Nanobody replacements against a Pseudomonas syringae response regulator/TPR domain protein

Target sequence: MMKSVASMTDDPAILEASKAAVDFNLQGVRSYKAGNLPEAQAFFRSALGLQPKNISIVLNMVQSLLHPGQNLGQAAIDECRASLTTLGKIPDSDARYERYQKLRERAFGA

Starting nanobody: QVQLQESGGGLVQAGGSLRLSCAASGTTSDIILMGWYRQAPGKEREFVATIPDFGMTRYADSVKGRFTISRDNAKNTVYLQMNSLKPEDTAVYYCAVLVRPRTPPGGLESYWGQGTQVTVSS

Structure prediction before any mutation:
């Protein structure tokens, strides 16, 4: 019996994790827009635990941590830098490239 | 390689409770998520509850408020406390874990237990 080669994307645990990451990110965005930054960050952290290299989720998390309405401490800066380092460089052809560059400059002080 | 062993299934009357356990062994340091799934006869395997290394737990709508997932990290064991059981909860319950290998390409891999039968009589 072939192990699931034709159905690797049909594995219910993997499919649920992808669905969970999307749902957590959406909840994070809703909380962010409502001004609840700690809640938004908790949702984005949950999404990143599942998809640590998802560009949109990393950028949402970094933006929430750097928000001017919260006290920016070394812990928040370190978290931004860790998340961006895990993501790595993104293609300059990506529609989110400018946003990525601006947030990266803010996190690393360049 | 991760191996999973479920236990705690059985026969129980509606309204009753059961606690399922799933012990993970092998290369457990790369586990990022542990969870429970169930499959009733003639149906597809469905998500029940998950608990990540980092982040929030999740539950299927049909079990919210009745089931609680928890984890003992020292024992690499995940639990499912099932309260207020209904005949509709009758299924084989499977434990699964998701692993993210540290070496590239680092894609998610799943490992599954053999399942434990839960039967809820009316």
């Amino acid at each position: 019996m072939m192990k699931s080669v034709a159905s690797m994307t049909d594995d219910p645990a993997i499919l649920e994790a992808s669905k969970a990451a999307v749902d957590f990110n959406l909840q994070g965005v809703r909380s962010y827009k409502a001004g609840n930054l700690p809640e938004a960050q908790a949702f984005f952290r949950s999404a990143l635990g599942l998809q640590p290299k998802n560009i949109s989720i990393v950028l949402n998390m970094v933006q929430s941590l750097l928000h001017p309405g919260q006290n920016l401490g070394q812990a928040a800066i370190d978290e931004c830098r860790a998340s961006l380092t895990t993501l790595g460089k993104i293609p300059d052809s990506d529609a989110r490239y400018e946003r990525y560059q601006k947030l990266r400059e803010r996190a690393f002080g360049a | 390689q991760v191996q999973l062993q479920e236990s705690g299934g059985g026969l129980v009357q509606a309204g009753g409770s059961l606690r399922l356990s799933c012990a993970a062994s092998g290369t457990t340091s790369d586990i990022i998520l542990m969870g429970w799934y169930r499959q009733a006869p003639g149906k597809e395997r469905e998500f029940v509850a998950t608990i990540p290394d980092f982040g929030m737990t999740r539950y299927a709508d049909s079990v919210k408020g009745r089931f609680t997932i928890s984890r003992d990290n020292a024992k690499n064991t995940v639990y499912l406390q099932m309260n207020s059981l209904k005949p509709e909860d009758t299924a084989v319950y499977y434990c699964a874990v998701l692993v993210r290998p540290r070496t590239p390409p680092g894609g998610l891999e799943s490992y599954w237990g053999q399942g434990t039968q839960v039967t809820v009589s009316s």

The site on this Pseudomonas syringae protein was mostly helical. One stretch of the target ran from Asp11 to Phe24 and included the acidic Glu16 and Asp23, while another ran from Ala42 through Ser46 and Leu50 to Pro52. The nanobody met them with its CDR loops and part of its framework. Numbering is sequential along each chain, with no antibody scheme. All structures and binding effects here were model predictions, and experiments might show otherwise.

1. Lysine in place of Arg58 (CDR2) and tryptophan in place of Leu98 (CDR3) were predicted to hurt binding badly. No reliable pose emerged. Arg58 had formed salt bridges with target Glu16 and Asp23, and Leu98 had rested on target Ala13 and Ile14. Lysine may have bridged the acids poorly, or tryptophan may have been too bulky.

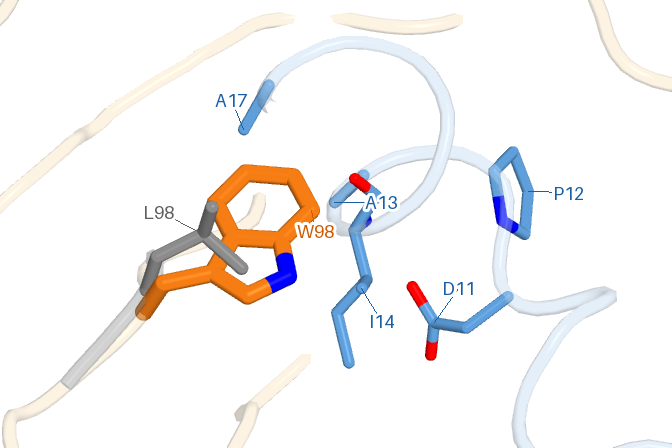
Tryptophan in place of Leu98, overlaid on the earlier pose near target Ala13 and Ile14, with the old side chain gray, the new one orange and the target blue. In every panel, a dashed line is a polar contact in that particular model; some don't hold up in repeat predictions, and the text doesn't count them.

2. With isoleucine in place of Leu33 (CDR1), asparagine in place of Gly55 (CDR2) and tyrosine in place of Arg100 (CDR3), the modelled grip was far worse. Leu33 had leaned on target Leu50, Arg100 had hydrogen-bonded to that residue's backbone, and Gly55 had grazed target Ser46. Without a dependable pose, the cause stayed unclear.

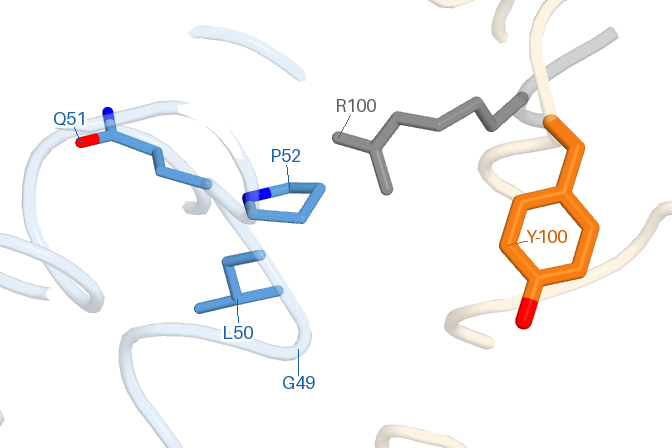
Tyrosine in place of Arg100, overlaid on the earlier pose near target Leu50 and Pro52.

3. Under proline in place of Met56 (CDR2), valine in place of Leu98 and threonine in place of Glu109 (CDR3), predicted binding was better. Pro56 kept only target Phe24 from methionine's contacts, Val98 kept target Ala13, and Thr109 brushed target Ile14. Binder Ile32 picked up target Leu50. Proline may have stiffened the loop, but no replacement was isolated. All three carried forward as the current lead.

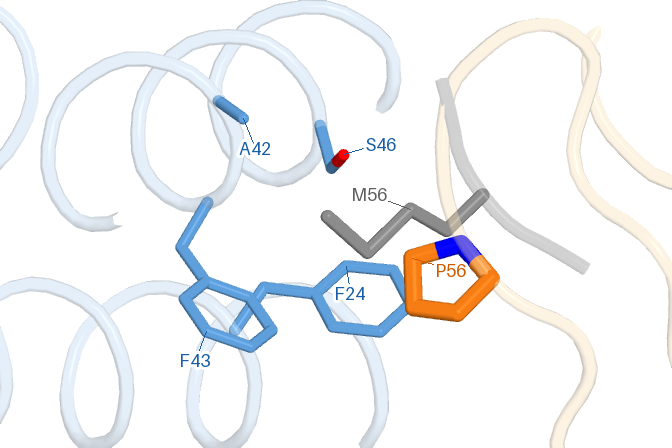
Proline in place of Met56, with target Phe24, Ala42, Phe43 and Ser46.

4. Glutamate in place of Thr50, tyrosine in place of Phe54 and glutamate in place of Gly55, all in CDR2, flagged a large predicted affinity loss. The candidate had no trustworthy pose. Thr50 had hydrogen-bonded to target Glu16, so an acid there could have been repelled. The other two positions had only skimmed target Ser46.

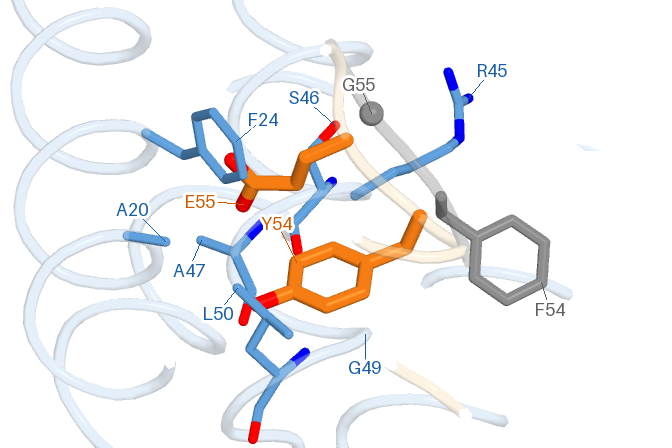
Glutamate in place of Gly55 and tyrosine in place of Phe54, overlaid on the earlier pose near target Arg45 and Ser46.

5. Tyrosine in place of Arg100 and leucine in place of Thr109 hurt predicted binding. Tyr100 still lay against target Pro52 but lost arginine's hydrogen bonds to the backbone of target Gly49 and Leu50. Leu109 stayed peripheral, so those bonds were the likelier explanation. Arginine is well suited to reaching carbonyls at the end of a helix.

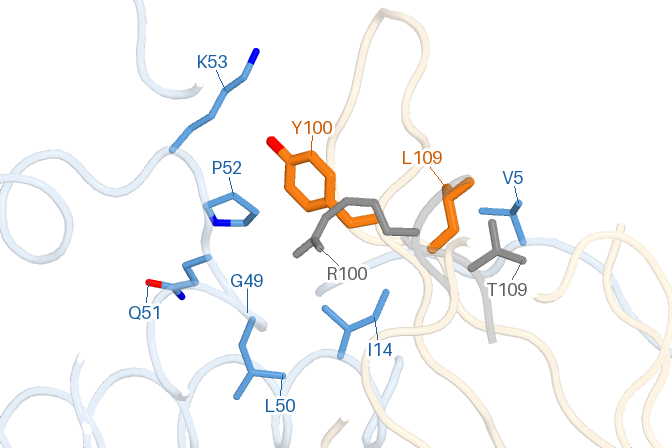
Tyrosine in place of Arg100 and leucine in place of Thr109, with target Ile14, Gly49, Leu50 and Pro52.

6. With isoleucine in place of Leu33 and glutamate in place of Thr50, the nanobody was expected to grip worse. Glu50 put a negative charge beside target Glu16, where threonine had made a hydrogen bond, which suggested repulsion. Ile33 also traded target Glu16 for Leu50, which binder Ile32 stopped touching.

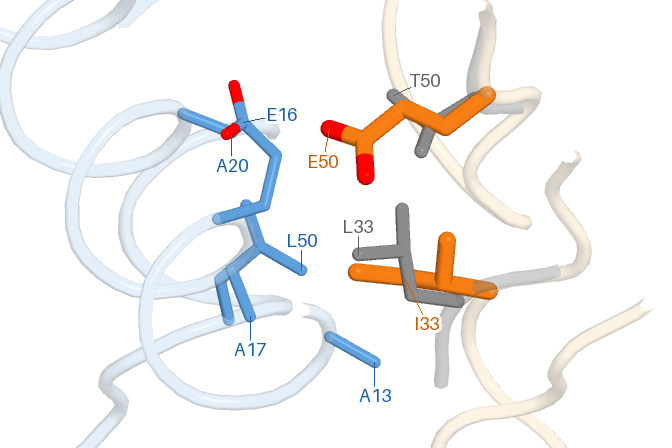
Isoleucine in place of Leu33 and glutamate in place of Thr50, with target Glu16, Ala17 and Leu50.

7. Under asparagine in place of Thr50 and valine in place of Leu108 (CDR3), computed binding was essentially unaffected. Val108 kept the contact with target Ile14. Asn50 lost the hydrogen bond to target Glu16, and binder Arg58 lost its bridge to target Asp23, while binder Trp112 gained a bond to target Asp11. The changes may have offset each other, and the current lead stayed.

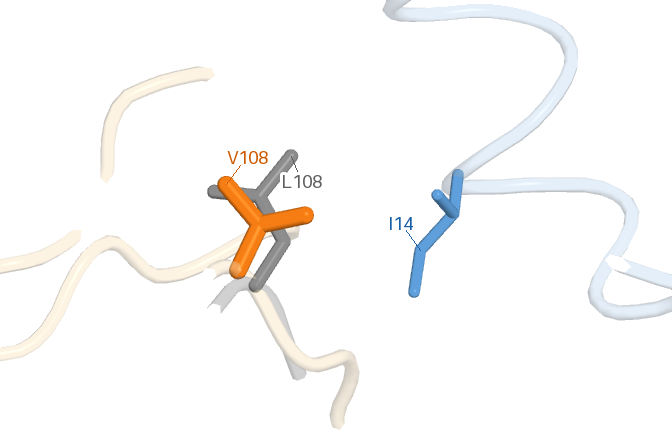
Valine in place of Leu108, beside target Ile14.

8. Phenylalanine in place of Arg58, methionine in place of Val98 and methionine in place of Ser110 (CDR3) pointed to a steep drop in predicted affinity. No convincing pose was found. Phenylalanine could not replace arginine's salt bridges, nor methionine the serine's hydrogen bond to target Asp11. Met98 also added bulk by target Ala13.

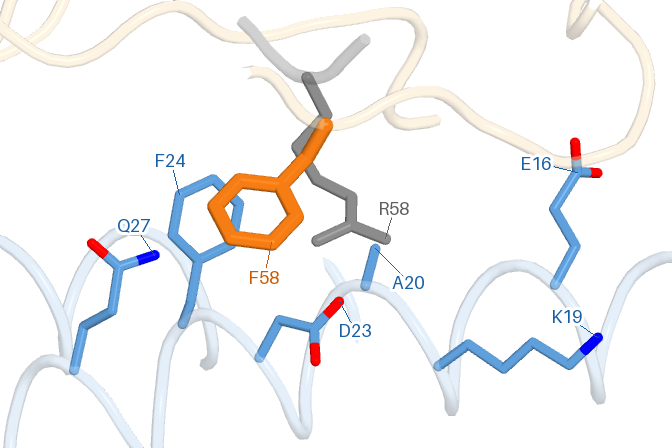
Phenylalanine in place of Arg58, with target Glu16, Asp23 and Phe24.

9. Isoleucine in place of Thr50 and arginine in place of Ser110 hurt modelled binding severely. Ile50 touched target Glu16 without a hydrogen bond, while Arg110 formed a salt bridge with target Asp11 and lay against Ala13 and Ile14. The new bridge evidently did not suffice. Crowding by arginine, or a greasy side chain against an acid, may have been responsible.

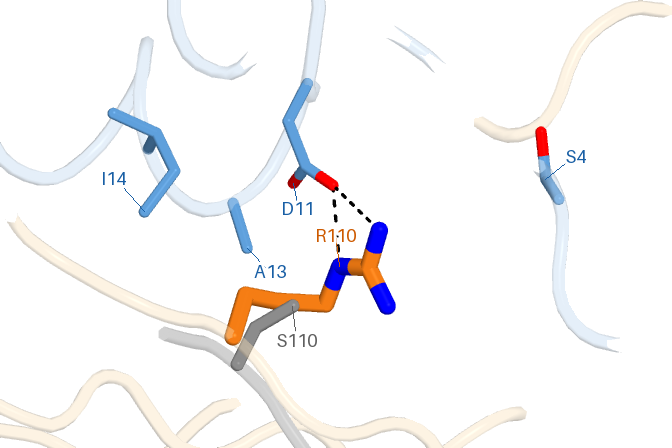
Arginine in place of Ser110, with target Asp11, Ala13 and Ile14.

10. With glycine in place of Phe54, leucine in place of Pro56 and glutamate in place of Leu108, the predicted grip was much worse. Leu56 added target Phe43 and a backbone hydrogen bond to target Ser46, but Gly54 made no lasting contact and Glu108 largely left target Ile14. A floppier CDR2 or a charge near a hydrophobic patch could have outweighed those gains.

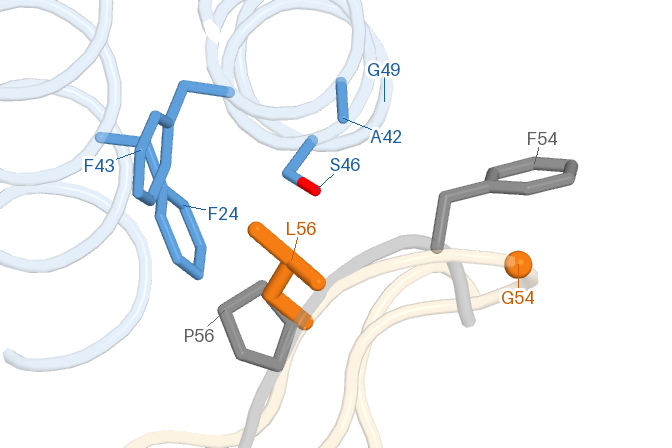
Leucine in place of Pro56 and glycine in place of Phe54, with target Phe24, Phe43 and Ser46.

11. Under methionine in place of Leu33 and threonine in place of the binder's Pro52 (CDR2), predicted binding was better. Flexible Met33 kept target Glu16 and Ala17 and also reached Leu50. Thr52 kept target Phe24 and added a hydrogen bond to Ser46, which proline could not make. Binder Thr50 lost its bond to target Glu16, so that bond appeared dispensable. Both replacements joined the current lead, with the credit undivided.

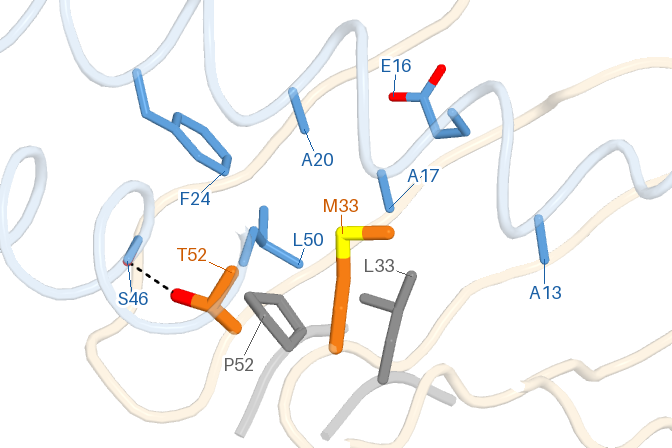
Methionine in place of Leu33 and threonine in place of Pro52, with target Ala17, Phe24, Ser46 and Leu50.

12. Tryptophan in place of Thr52 and isoleucine in place of Thr109 flagged a major loss of computed affinity. Trp52 spread over target Ala17, Ala20, Phe24 and Leu50 but gave up the Ser46 hydrogen bond, and binder Met33 lost target Glu16 and Ala17. The large ring probably crowded its neighbour, while Ile109 remained marginal.

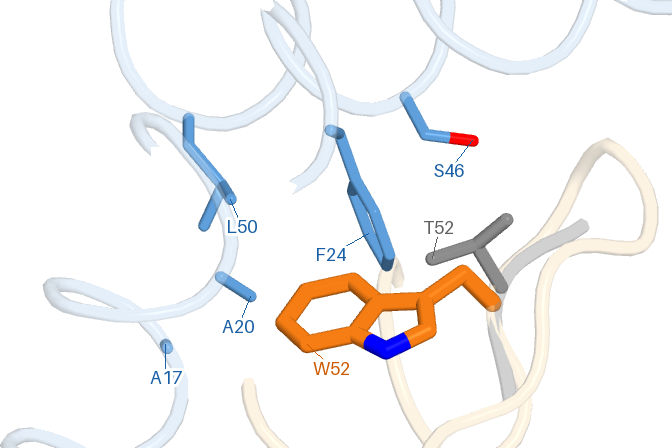
Tryptophan in place of Thr52, with target Ala20, Phe24, Ser46 and Leu50.

13. Leucine in place of Met33, tyrosine in place of Pro56 and aspartate in place of Ser110 were predicted to hurt binding greatly. The pose became uncertain. Earlier leads had tolerated Leu33, so suspicion fell on the others. Tyrosine had to fit where proline nestled among target Phe24, Ala42, Phe43 and Ser46, and Asp110 would have faced target Asp11.

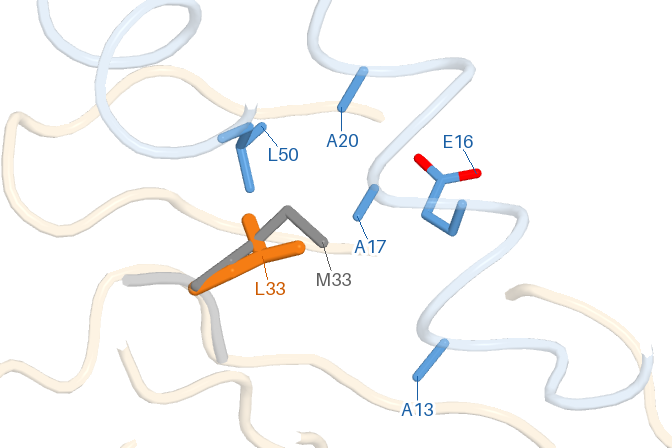
Leucine in place of Met33, overlaid on the earlier pose near target Glu16, Ala17 and Leu50.

14. With serine in place of Thr52, asparagine in place of Arg58 and phenylalanine in place of Val98, the modelled grip was far worse. The pose shifted. Ser52 kept threonine's contacts, but Asn58 exchanged the salt bridges for hydrogen bonds to target Asp23 and Gln27, and Phe98 reached target Glu16. Lost charge pairing or added bulk could have moved the nanobody.

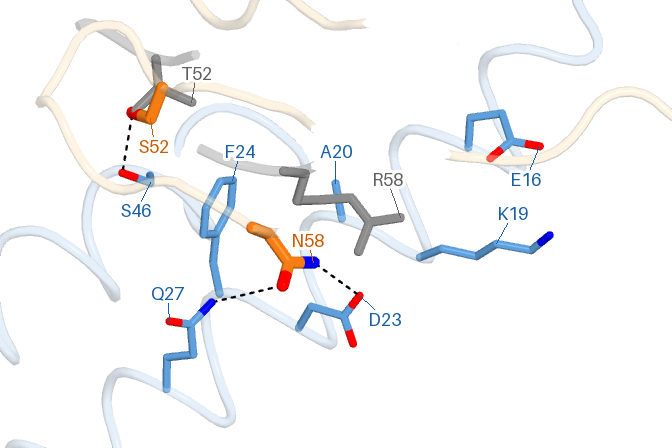
Asparagine in place of Arg58 and serine in place of Thr52, with target Glu16, Asp23, Gln27 and Ser46.

15. Under arginine in place of Ile32 (CDR1) and glutamine in place of Phe54, predicted binding was about the same. Arg32 kept target Gly49 but lost Leu50, and Gln54 kept target Arg45 but lost Ala42. Both positions seemed tolerant of polar side chains, though neither replacement was kept.

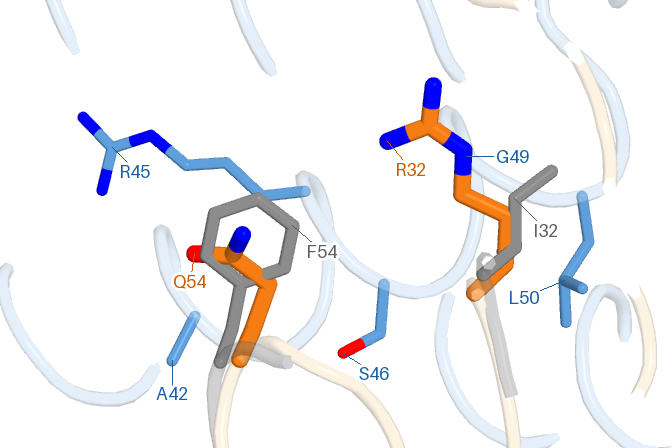
Glutamine in place of Phe54 and arginine in place of Ile32, with target Arg45, Gly49 and Leu50.

16. Asparagine in place of Thr52, proline in place of Leu108 and isoleucine in place of Thr109 signalled a large predicted affinity loss. Asn52 still hydrogen-bonded to target Ser46, and Pro108 sat on target Ile14, although binder Ile32, Tyr37 and Phe54 each lost contact. These modest changes did not clearly explain the drop.

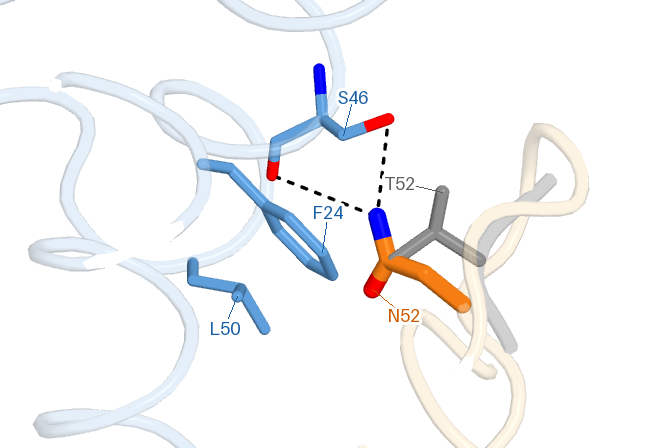
Asparagine in place of Thr52, with target Phe24, Ser46 and Leu50.

17. Valine in place of Ile32 and isoleucine in place of Thr109 were neutral for predicted binding. Val32 preserved the contacts with target Gly49 and Leu50, and Ile109 only grazed target Ile14. This suggested that Ile109 had not driven the losses in candidates 12 and 16. The current lead was unchanged.

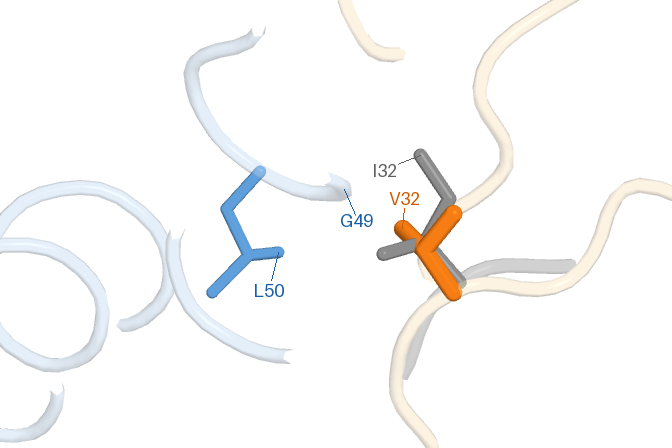
Valine in place of Ile32, with target Gly49 and Leu50.

The best design overall was candidate 11: QVQLQESGGGLVQAGGSLRLSCAASGTTSDIIMMGWYRQAPGKEREFVATITDFGPTRYADSVKGRFTISRDNAKNTVYLQMNSLKPEDTAVYYCAVVVRPRTPPGGLTSYWGQGTQVTVSS

It carried Met33, Thr52, Pro56, Val98 and Thr109, and was predicted to bind far better than the start, with a confidently modelled interface.

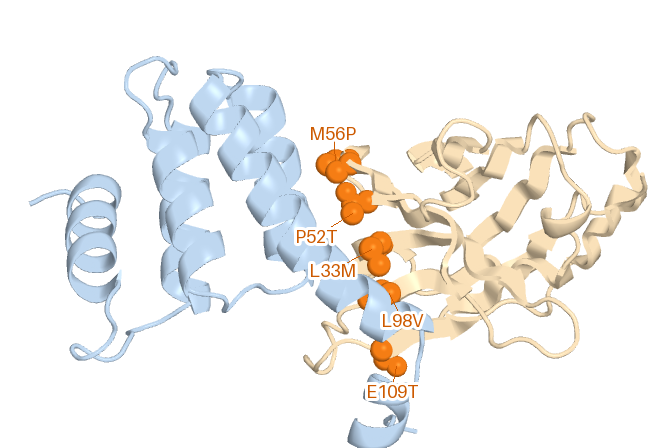
The final complex, with the target pale blue, the binder pale orange and side chains differing from the start as orange spheres.

The predictions favored binder Arg58 across target Glu16 and Asp23, compact Val98 over target Ala13, Arg100 at the target Leu50 backbone, and a small hydroxyl at position 110 for target Asp11. Positions 58 and 98 were always changed together when arginine was lost, so their roles remained entangled. Also favored were flexible, hydrophobic Met33 between the helices, Thr52 at target Ser46 and Pro56 against target Phe24. Framework Tyr37, Arg45, Phe47 and Trp112 covered the target from Asp11 to Glu16, while binder positions 32, 54 and 109 looked more forgiving. The predictions disfavored acids at binder positions 50 and 110 and bulky side chains at 52, 56, 98 and 110, although most of that evidence came from combined replacements.